Mutating a minibinder against a glycine cleavage system repressor

The target is a bacterial glycine cleavage system transcriptional repressor, possibly just one domain of it. The site is a stretch of beta sheet with neighbouring loops and a helix.

Target sequence: MKHLALAVISKPQFKLMHELLKFVRSCGCNVIEMRWFNPGNEAIGFYLLGGNWNNIAKLEAGIPNIERKYEVTILPRRVELRDAQPDRLLYTIYIMALDRPGILEEVMGFLSGEDVEAVDINGYVFEGRYTKAPISSVSISIAVPSAVLISDFRERFIGFCDDLNLDATLEPDKS

Starting binder, 64 residues in two helices: MSEEEERRFQEARARILREYFATHEEMRANGASQEDINRKFEAVMRELMRLREAREEARRRARQ

This is the structural model for those sequences.
Amino acid sequence: MKHLALAVISKPQFKLMHELLKFVRSCGCNVIEMRWFNPGNEAIGFYLLGGNWNNIAKLEAGIPNIERKYEVTILPRRVELRDAQPDRLLYTIYIMALDRPGILEEVMGFLSGEDVEAVDINGYVFEGRYTKAPISSVSISIAVPSAVLISDFRERFIGFCDDLNLDATLEPDKS
Amino acid sequence: MSEEEERRFQEARARILREYFATHEEMRANGASQEDINRKFEAVMRELMRLREAREEARRRARQ
């Protein structure tokens, strides 16, 4: 089985998601993973597709026509699925703070310095009626080397966040 | 502030954050309105601010 990742961006359009899924099916490809959301005035999608080399080649060849027909941008990339990481354990970081530039960069710098990989990040900024200031809410799934003593890592992480006025915690992944 | 008081603060903060992120994920999965999500967020922020104020007061007492 071959795999193709698609990144899709467009203005929101009635029926666009269904038309893209019909195109994928018409090429004989299967949807393995999909995410779709509407930030601002745009629609953004991610698709991980599977098929044989003929299915994938047919889909890739059809992309320019789809792009013109629906005025969408589609970036395809042939990919290999990632191997499991058995020497790492999954945890989740939760962060809440008054929003400002650099919060994520600082946190990612800390994680990189600890040889900790971020595998999924979700962030939202909300206008606080009560605070009259934007608030950042972030969750990060992280893969921590199993050799690391997690209680020590947690203390270093919380201390780092406290120094930057970030309210944070580290929890085991619920998997 | 004593190590015990600091630990209690950190545990309380962790509980609040964990419950919020779990609730937020559930609300989005169930199609809650953006207004409801924002209302819950503001309630959590108020609780965190009370907790920070209590921590700052305890730290001031310990510095004397």
């Amino acid at each position: 089985m071959k795999h193709l990742a698609l990144a899709v961006i467009s203005k929101p359009q009635f029926k666009l998601m269904h038309e893209l899924l019909k195109f994928v099916r018409s090429c004989g490809c299967n949807v393995i993973e999909m995410r779709w959301f509407n930030p601002g005035n745009e629609a953004i999608g991610f698709y991980l597709l599977g098929g044989n080399w003929n299915n994938i080649a047919k889909l890739e060849a059809g992309i320019p026509n789809i792009e013109r027909k629906y005025e969408v941008t589609i970036l395809p990339r042939r990919v290999e699925l990632r191997d499991a990481q058995p020497d790492r354990l999954l945890y989740t970081i939760y962060i809440m703070a008054l929003d400002r530039p650099g919060i994520l960069e600082e946190v990612m710098g800390f994680l990189s310095g600890e040889d900790v990989e971020a595998v999924d990040i979700n962030g939202y900024v909300f206008e606080g009626r009560y605070t009259k200031a934007p608030i950042s809410s972030v969750s990060i799934s992280i893969a921590v080397p199993s050799a690391v003593l997690i209680s020590d890592f947690r203390e270093r992480f919380i201390g780092f966040c406290d120094d930057l006025n970030l309210d944070a915690t580290l929890e085991p992944d619920k998997s | 502030m004593s190590e015990e008081e600091e630990r209690r603060f950190q545990e309380a903060r962790a509980r609040i954050l964990r419950e919020y992120f779990a609730t937020h994920e559930e609300m989005r999965a169930n199609g809650a309105s953006q207004e409801d999500i924002n209302r819950k967020f503001e309630a959590v922020m108020r609780e965190l601010m009370r907790l920070r104020e209590a921590r700052e007061e305890a730290r001031r007492r310990a510095r004397q």

Nothing here is measured: the structures are computed, and each mutation's effect is inferred from those predictions. Every variant is built on and compared with the best design so far, called the reference. Residues numbered up to 64 are the binder's, and all higher numbers are the target's.

1. With glutamine in place of Glu5, aspartate in place of Glu42 and lysine in place of Arg59, predicted binding rises. Only position 42, on the second helix, steadily touches the target. Aspartate gives up the salt bridge to Arg129, keeps the hydrogen bond to its backbone and meets Gly128. The shorter acid may fit this loop better, though its effect is not isolated. All three mutations carry forward.

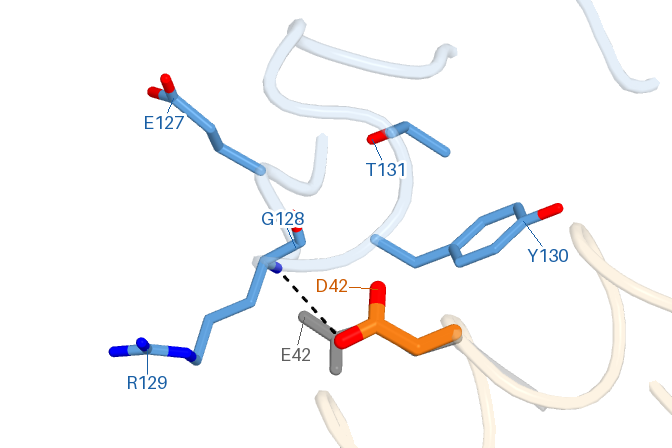
Aspartate in place of Glu42 beside the loop from Glu127 to Thr131, with the old side chain gray, the new one orange and target residues blue. In every panel, a dashed line is a polar contact in that particular model; only those that persist from model to model count as bonds in the text.

2. The short version for leucine in place of Phe41 and alanine in place of Val44: better predicted binding. Both keep their hydrophobic partners, Met96, Phe126 and Ile135 for position 41 and Met96 for position 44. Asn38 now reaches Phe126, and Asp42 adds a hydrogen bond to the Tyr130 backbone. Less bulk may let the helix settle closer. This becomes the reference.

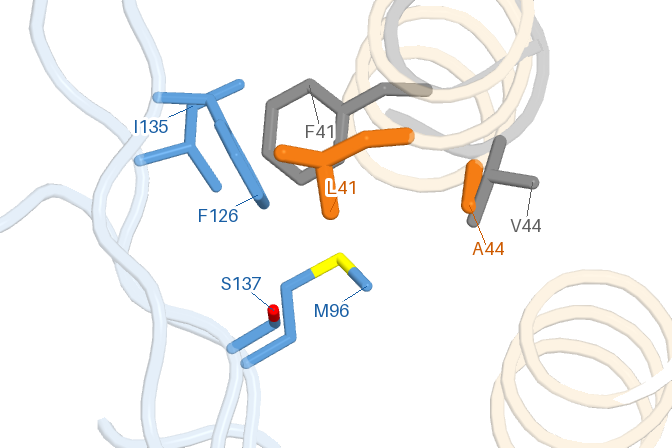
Leucine in place of Phe41 and alanine in place of Val44, near Met96, Phe126 and Ile135.

3. With histidine in place of Ala14 and tyrosines in place of Asn38 and Arg55, modelled binding trails the reference by a wide margin. His14 gains a hydrogen bond to Thr169, and Tyr38 still touches Phe126. Tyr55, however, has no steady partner, and losing arginine's salt bridge to Asp162 is a plausible cost.

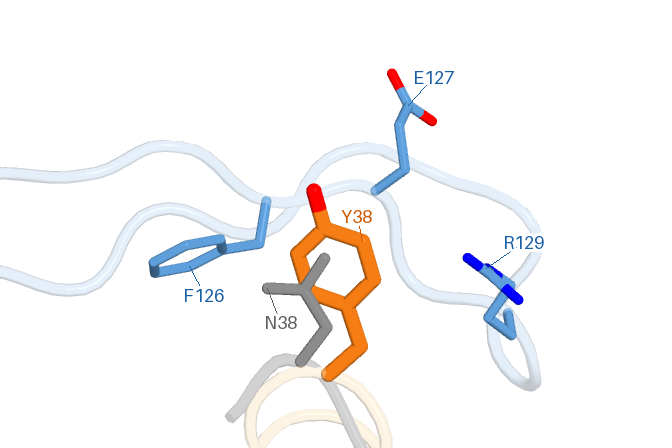
Tyrosine in place of Asn38, near Phe126, Glu127 and Arg129.

4. Think of tyrosine in place of Arg13, serine in place of Tyr20 and methionine in place of Ala44 as a large predicted downgrade. On the first helix, Arg13 pairs with both Asp162 and Asp167, whereas neutral tyrosine only grazes Asp167. Ser20 hardly reaches Met96, while Met44 and Leu41 both lose it. Charge pairing and hydrophobic cover go together, so either could be responsible.

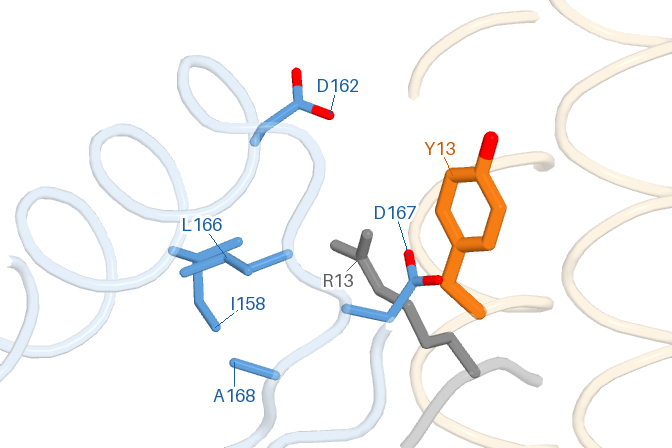
Tyrosine in place of Arg13, near Asp162 and Asp167.

5. Note on tyrosines in place of Leu41 and Arg46, with glutamine in place of Arg52: predicted binding goes down sharply. Tyr41 adds contacts with Ser136 and Ser137, including a backbone hydrogen bond to the former, and Tyr46 stays against Tyr130. But Gln52 loses the Asp167 salt bridge, and Phe21 loses Ser137. The missing charge or renewed bulk at 41 may outweigh the gains.

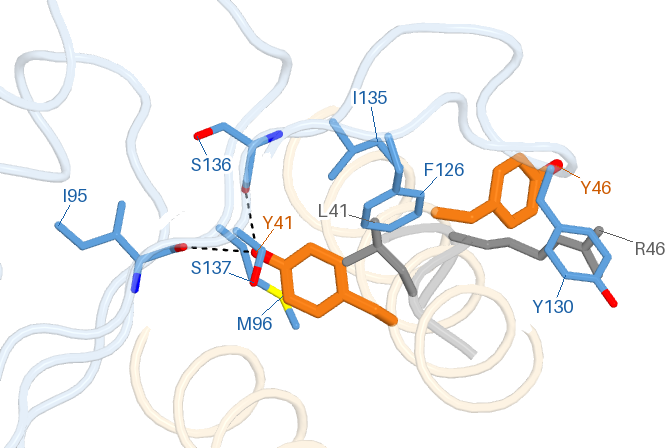
Tyrosines in place of Leu41 and Arg46, with Phe126, Tyr130, Ser136 and Ser137.

6. With valine in place of Gln10, methionine in place of Asp42 and lysine in place of Arg52, computed binding falls. Lys52 preserves the Asp167 salt bridge, and position 10 loses only a glancing contact with Ile158. The likelier cause is Met42, which lies against Thr131 and Ile135 but cannot replace aspartate's hydrogen bonds to the Arg129 and Tyr130 backbone.

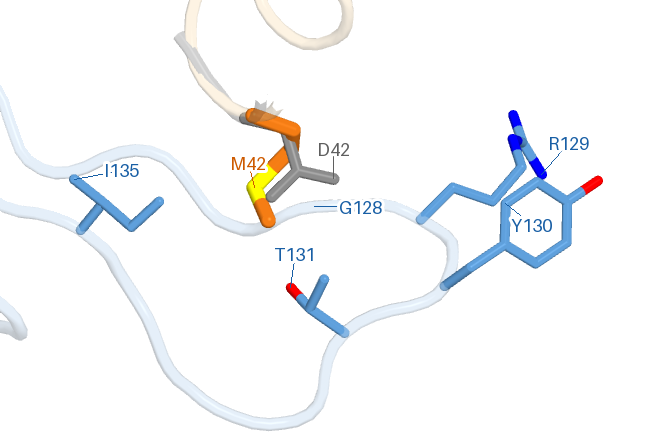
Methionine in place of Asp42, beside Arg129, Tyr130, Thr131 and Ile135.

7. The short version for histidine in place of Arg13, glutamine in place of Arg18 and leucine in place of His24: much worse modelled binding. The original residues supply salt bridges to Asp162, Asp167 and Glu171, plus a contact with Tyr124. The variant cannot be placed reliably, so its contacts are unknown. Removing two positive charges opposite acidic residues is a reasonable suspect.

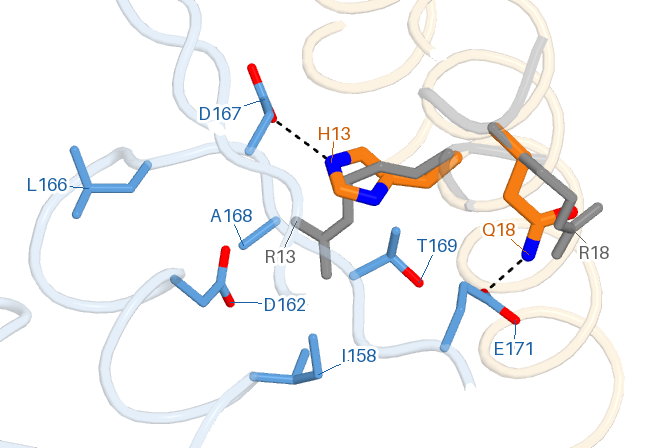
Histidine in place of Arg13 and glutamine in place of Arg18, with Asp162, Asp167 and Glu171.

8. With valine in place of Arg13, serine in place of Phe21 and lysine in place of Arg55, predicted binding lags far behind the reference. Again, the binder's position is uncertain. Lysine keeps the charge at 55, but valine cannot form salt bridges, and serine is probably too small to cover Tyr94 and Ser137 through Ser139 as the phenylalanine ring does.

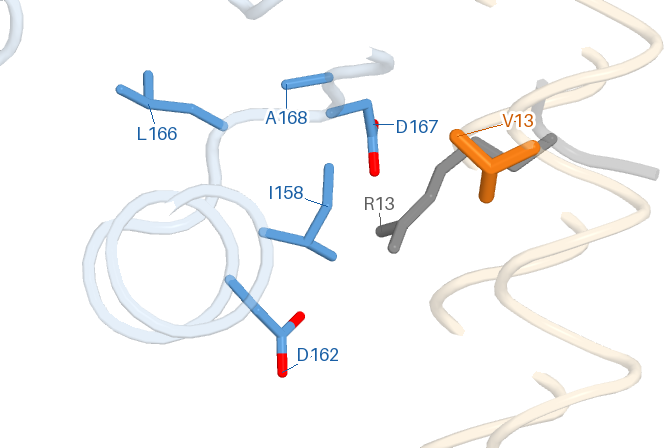
Valine in place of Arg13, near Ile158, Asp162 and Asp167.

9. Think of leucine in place of Arg13 and glutamine in place of Arg18 as a major downgrade to expected binding. No trustworthy arrangement emerges, even with His24 and Phe21 intact. Replacing these two arginines is enough, which suggests their salt bridges help anchor the first helix, though their separate shares are unknown.

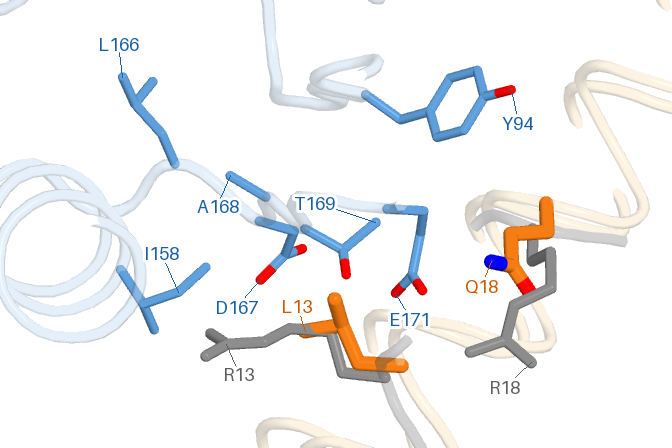
Leucine in place of Arg13 and glutamine in place of Arg18, with Asp167, Thr169 and Glu171.

10. Note on arginine in place of Leu17 and glutamate in place of Asp42: modelled binding goes down. Glu42 keeps the loop hydrogen bonds and adds one to the Thr131 backbone. Arg17 abandons leucine's contacts with Ala168 and Thr169 to pair with Asp162 and Asp167, while Arg13 loses Asp167. The new arginine seems to compete for acids that already have partners.

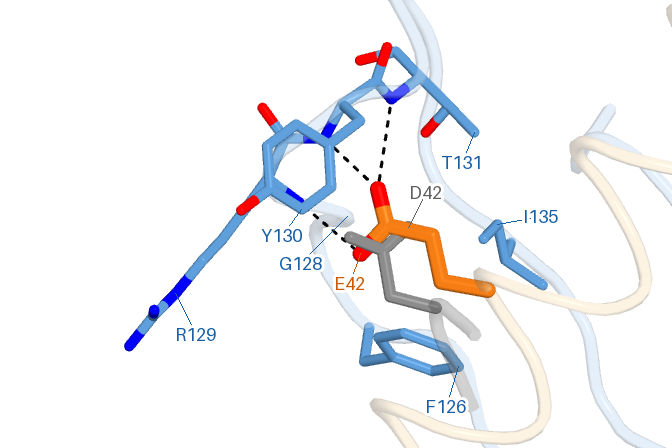
Glutamate in place of Asp42, along the loop from Gly128 to Thr131.

11. With tryptophan in place of Gln10 and methionine in place of Asp42, predicted binding drops. Trp10 reaches Arg154, Glu155 and Ile158, well beyond glutamine's light touch. Met42 rests against Phe126, Thr131 and Ile135, but the loop hydrogen bonds disappear again, as does Arg46's contact with Tyr130. The added nonpolar contact apparently does not compensate.

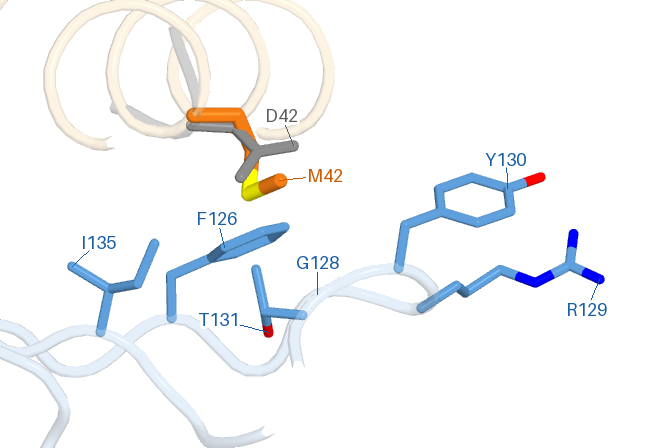
Methionine in place of Asp42, near Phe126, Thr131 and Ile135.

12. The short version for arginine in place of Asp42 and threonine in place of Ala44: predicted binding is weaker. Thr44 still touches Met96. Arg42 loses the backbone hydrogen bonds and brings a positive charge close to Arg129, making it the more probable cause.

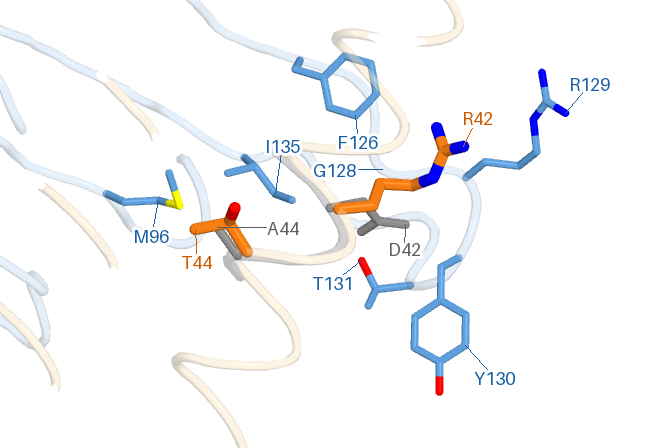
Arginine in place of Asp42 and threonine in place of Ala44, with Met96 and Arg129.

13. With leucine in place of Arg28, tyrosine in place of Asp42 and asparagine in place of Leu48, computed binding falls well short of the reference. Position 28 loses only a faint contact with Tyr124. Tyr42 hydrogen bonds to the backbone of Phe126, Gly128 and Ala133 instead of Arg129 and Tyr130. Polar Asn48 keeps Asp167 but leaves Met96. Both the shifted loop contact and the lost hydrophobic cover could contribute.

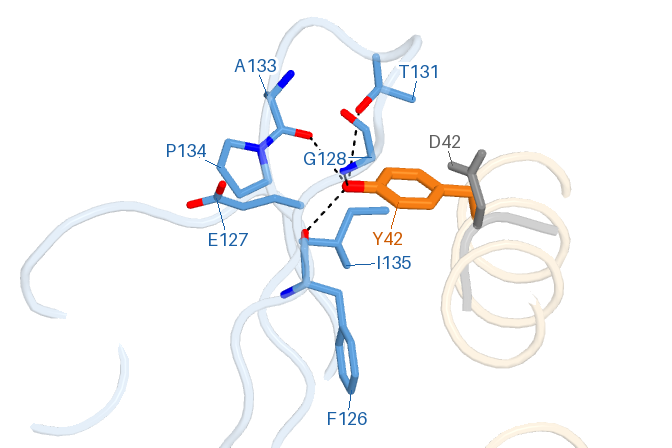
Tyrosine in place of Asp42, near Phe126, Gly128 and Ala133.

14. Think of alanine in place of Leu41, arginine in place of Ala43 and methionine in place of Arg46 as a predicted upgrade. Ala41 retains only Phe126, but Phe21 now reaches Ile95 and Met96, and Arg28 settles against Tyr124. Met46 touches Thr131 as well as Tyr130, and Arg43 has no steady partner. Shrinking position 41 may again let its neighbours fit better. All three mutations join the reference.

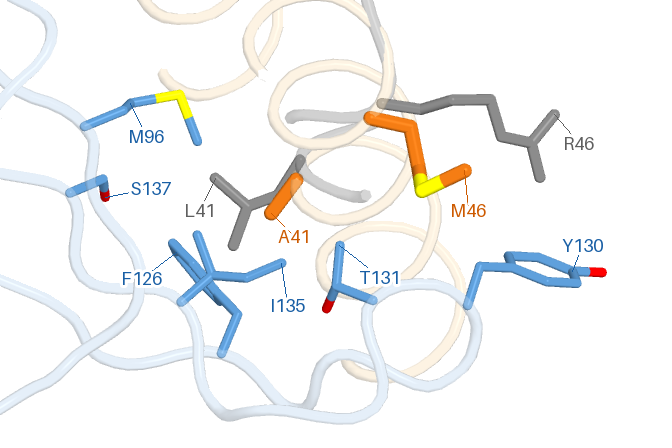
Alanine in place of Leu41 and methionine in place of Arg46, with Met96, Phe126, Tyr130 and Thr131.

15. Note on phenylalanine in place of Leu17 and histidine in place of Leu48: expected binding goes down steeply. Phe17 adds Tyr94 and Asp167 to leucine's partners, and His48 trades Met96 for a hydrogen bond to Asp167. Meanwhile, Arg13 loses its Asp162 salt bridge. The larger ring may displace Arg13, and a polar residue at 48 again leaves Met96 less covered.

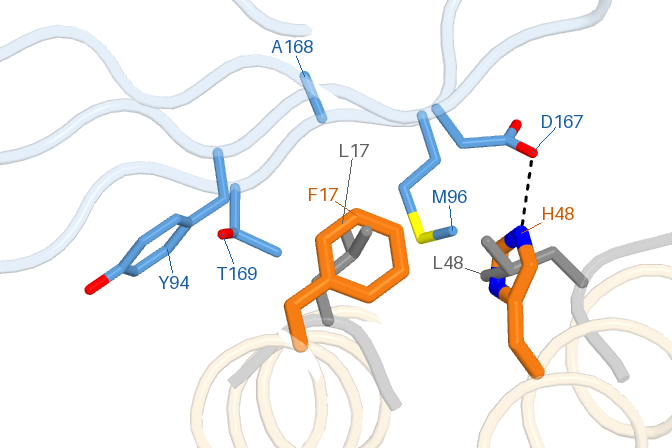
Phenylalanine in place of Leu17 and histidine in place of Leu48, with Tyr94, Met96 and Asp167.

16. With lysine in place of Ile37 and arginine in place of Met46, predicted binding rises. Lys37 keeps the Phe126 contact, and the restored Arg46 touches Tyr130 but not Thr131. Nearby, Glu35 gains a salt bridge to Arg129, and Asn38 a hydrogen bond to the Glu127 backbone. These indirect gains may explain the result. Both mutations are kept.

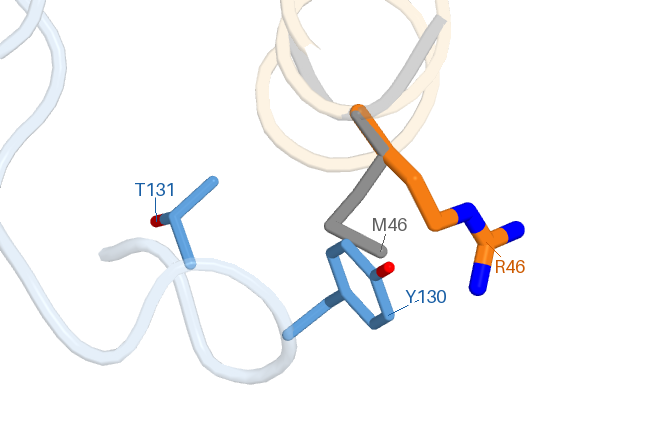
Arginine in place of Met46, beside Tyr130 and Thr131.

Variant 16 is the best overall, with a confidently modelled interface and predicted binding far better than the start. It carries Gln5, Lys37, Ala41, Asp42, Arg43, Ala44 and Lys59.

Final sequence: MSEEQERRFQEARARILREYFATHEEMRANGASQEDKNRKADRAMRELMRLREAREEAKRRARQ

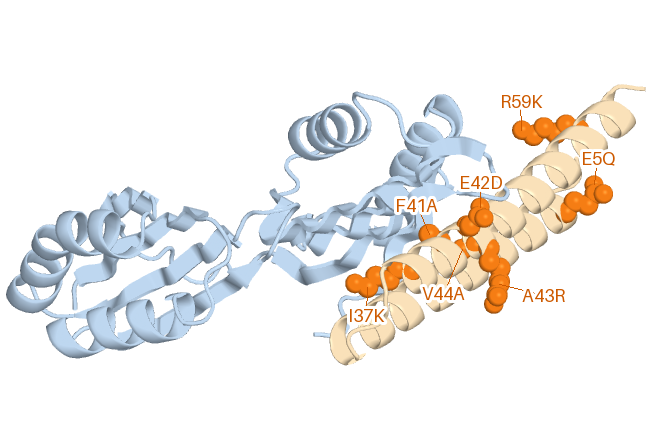
The final complex, with the target pale blue, the binder pale orange and side chains that differ from the start as orange spheres.

So what does this target want? Since mutations always come in groups, each preference is an inference. The predictions favor positive charges facing the target's acids: Arg13 at Asp162 and Asp167, Arg18 at Glu171, Arg52 at Asp167 and Arg55 at Asp162. They favor hydrophobic cover around Met96 from Leu17, Tyr20, Phe21 and Leu48, along with the untested Met45, and small side chains at 41 and 44. At the target's loop, they favor aspartate at 42, hydrogen bonded to the Arg129 and Tyr130 backbone.

The predictions argue against neutralizing those arginines, enlarging Leu17, putting polar residues at 48, or placing bulky or positive ones at 42. Extra contacts alone are a poor guide, especially when they cost an existing salt bridge or backbone hydrogen bond.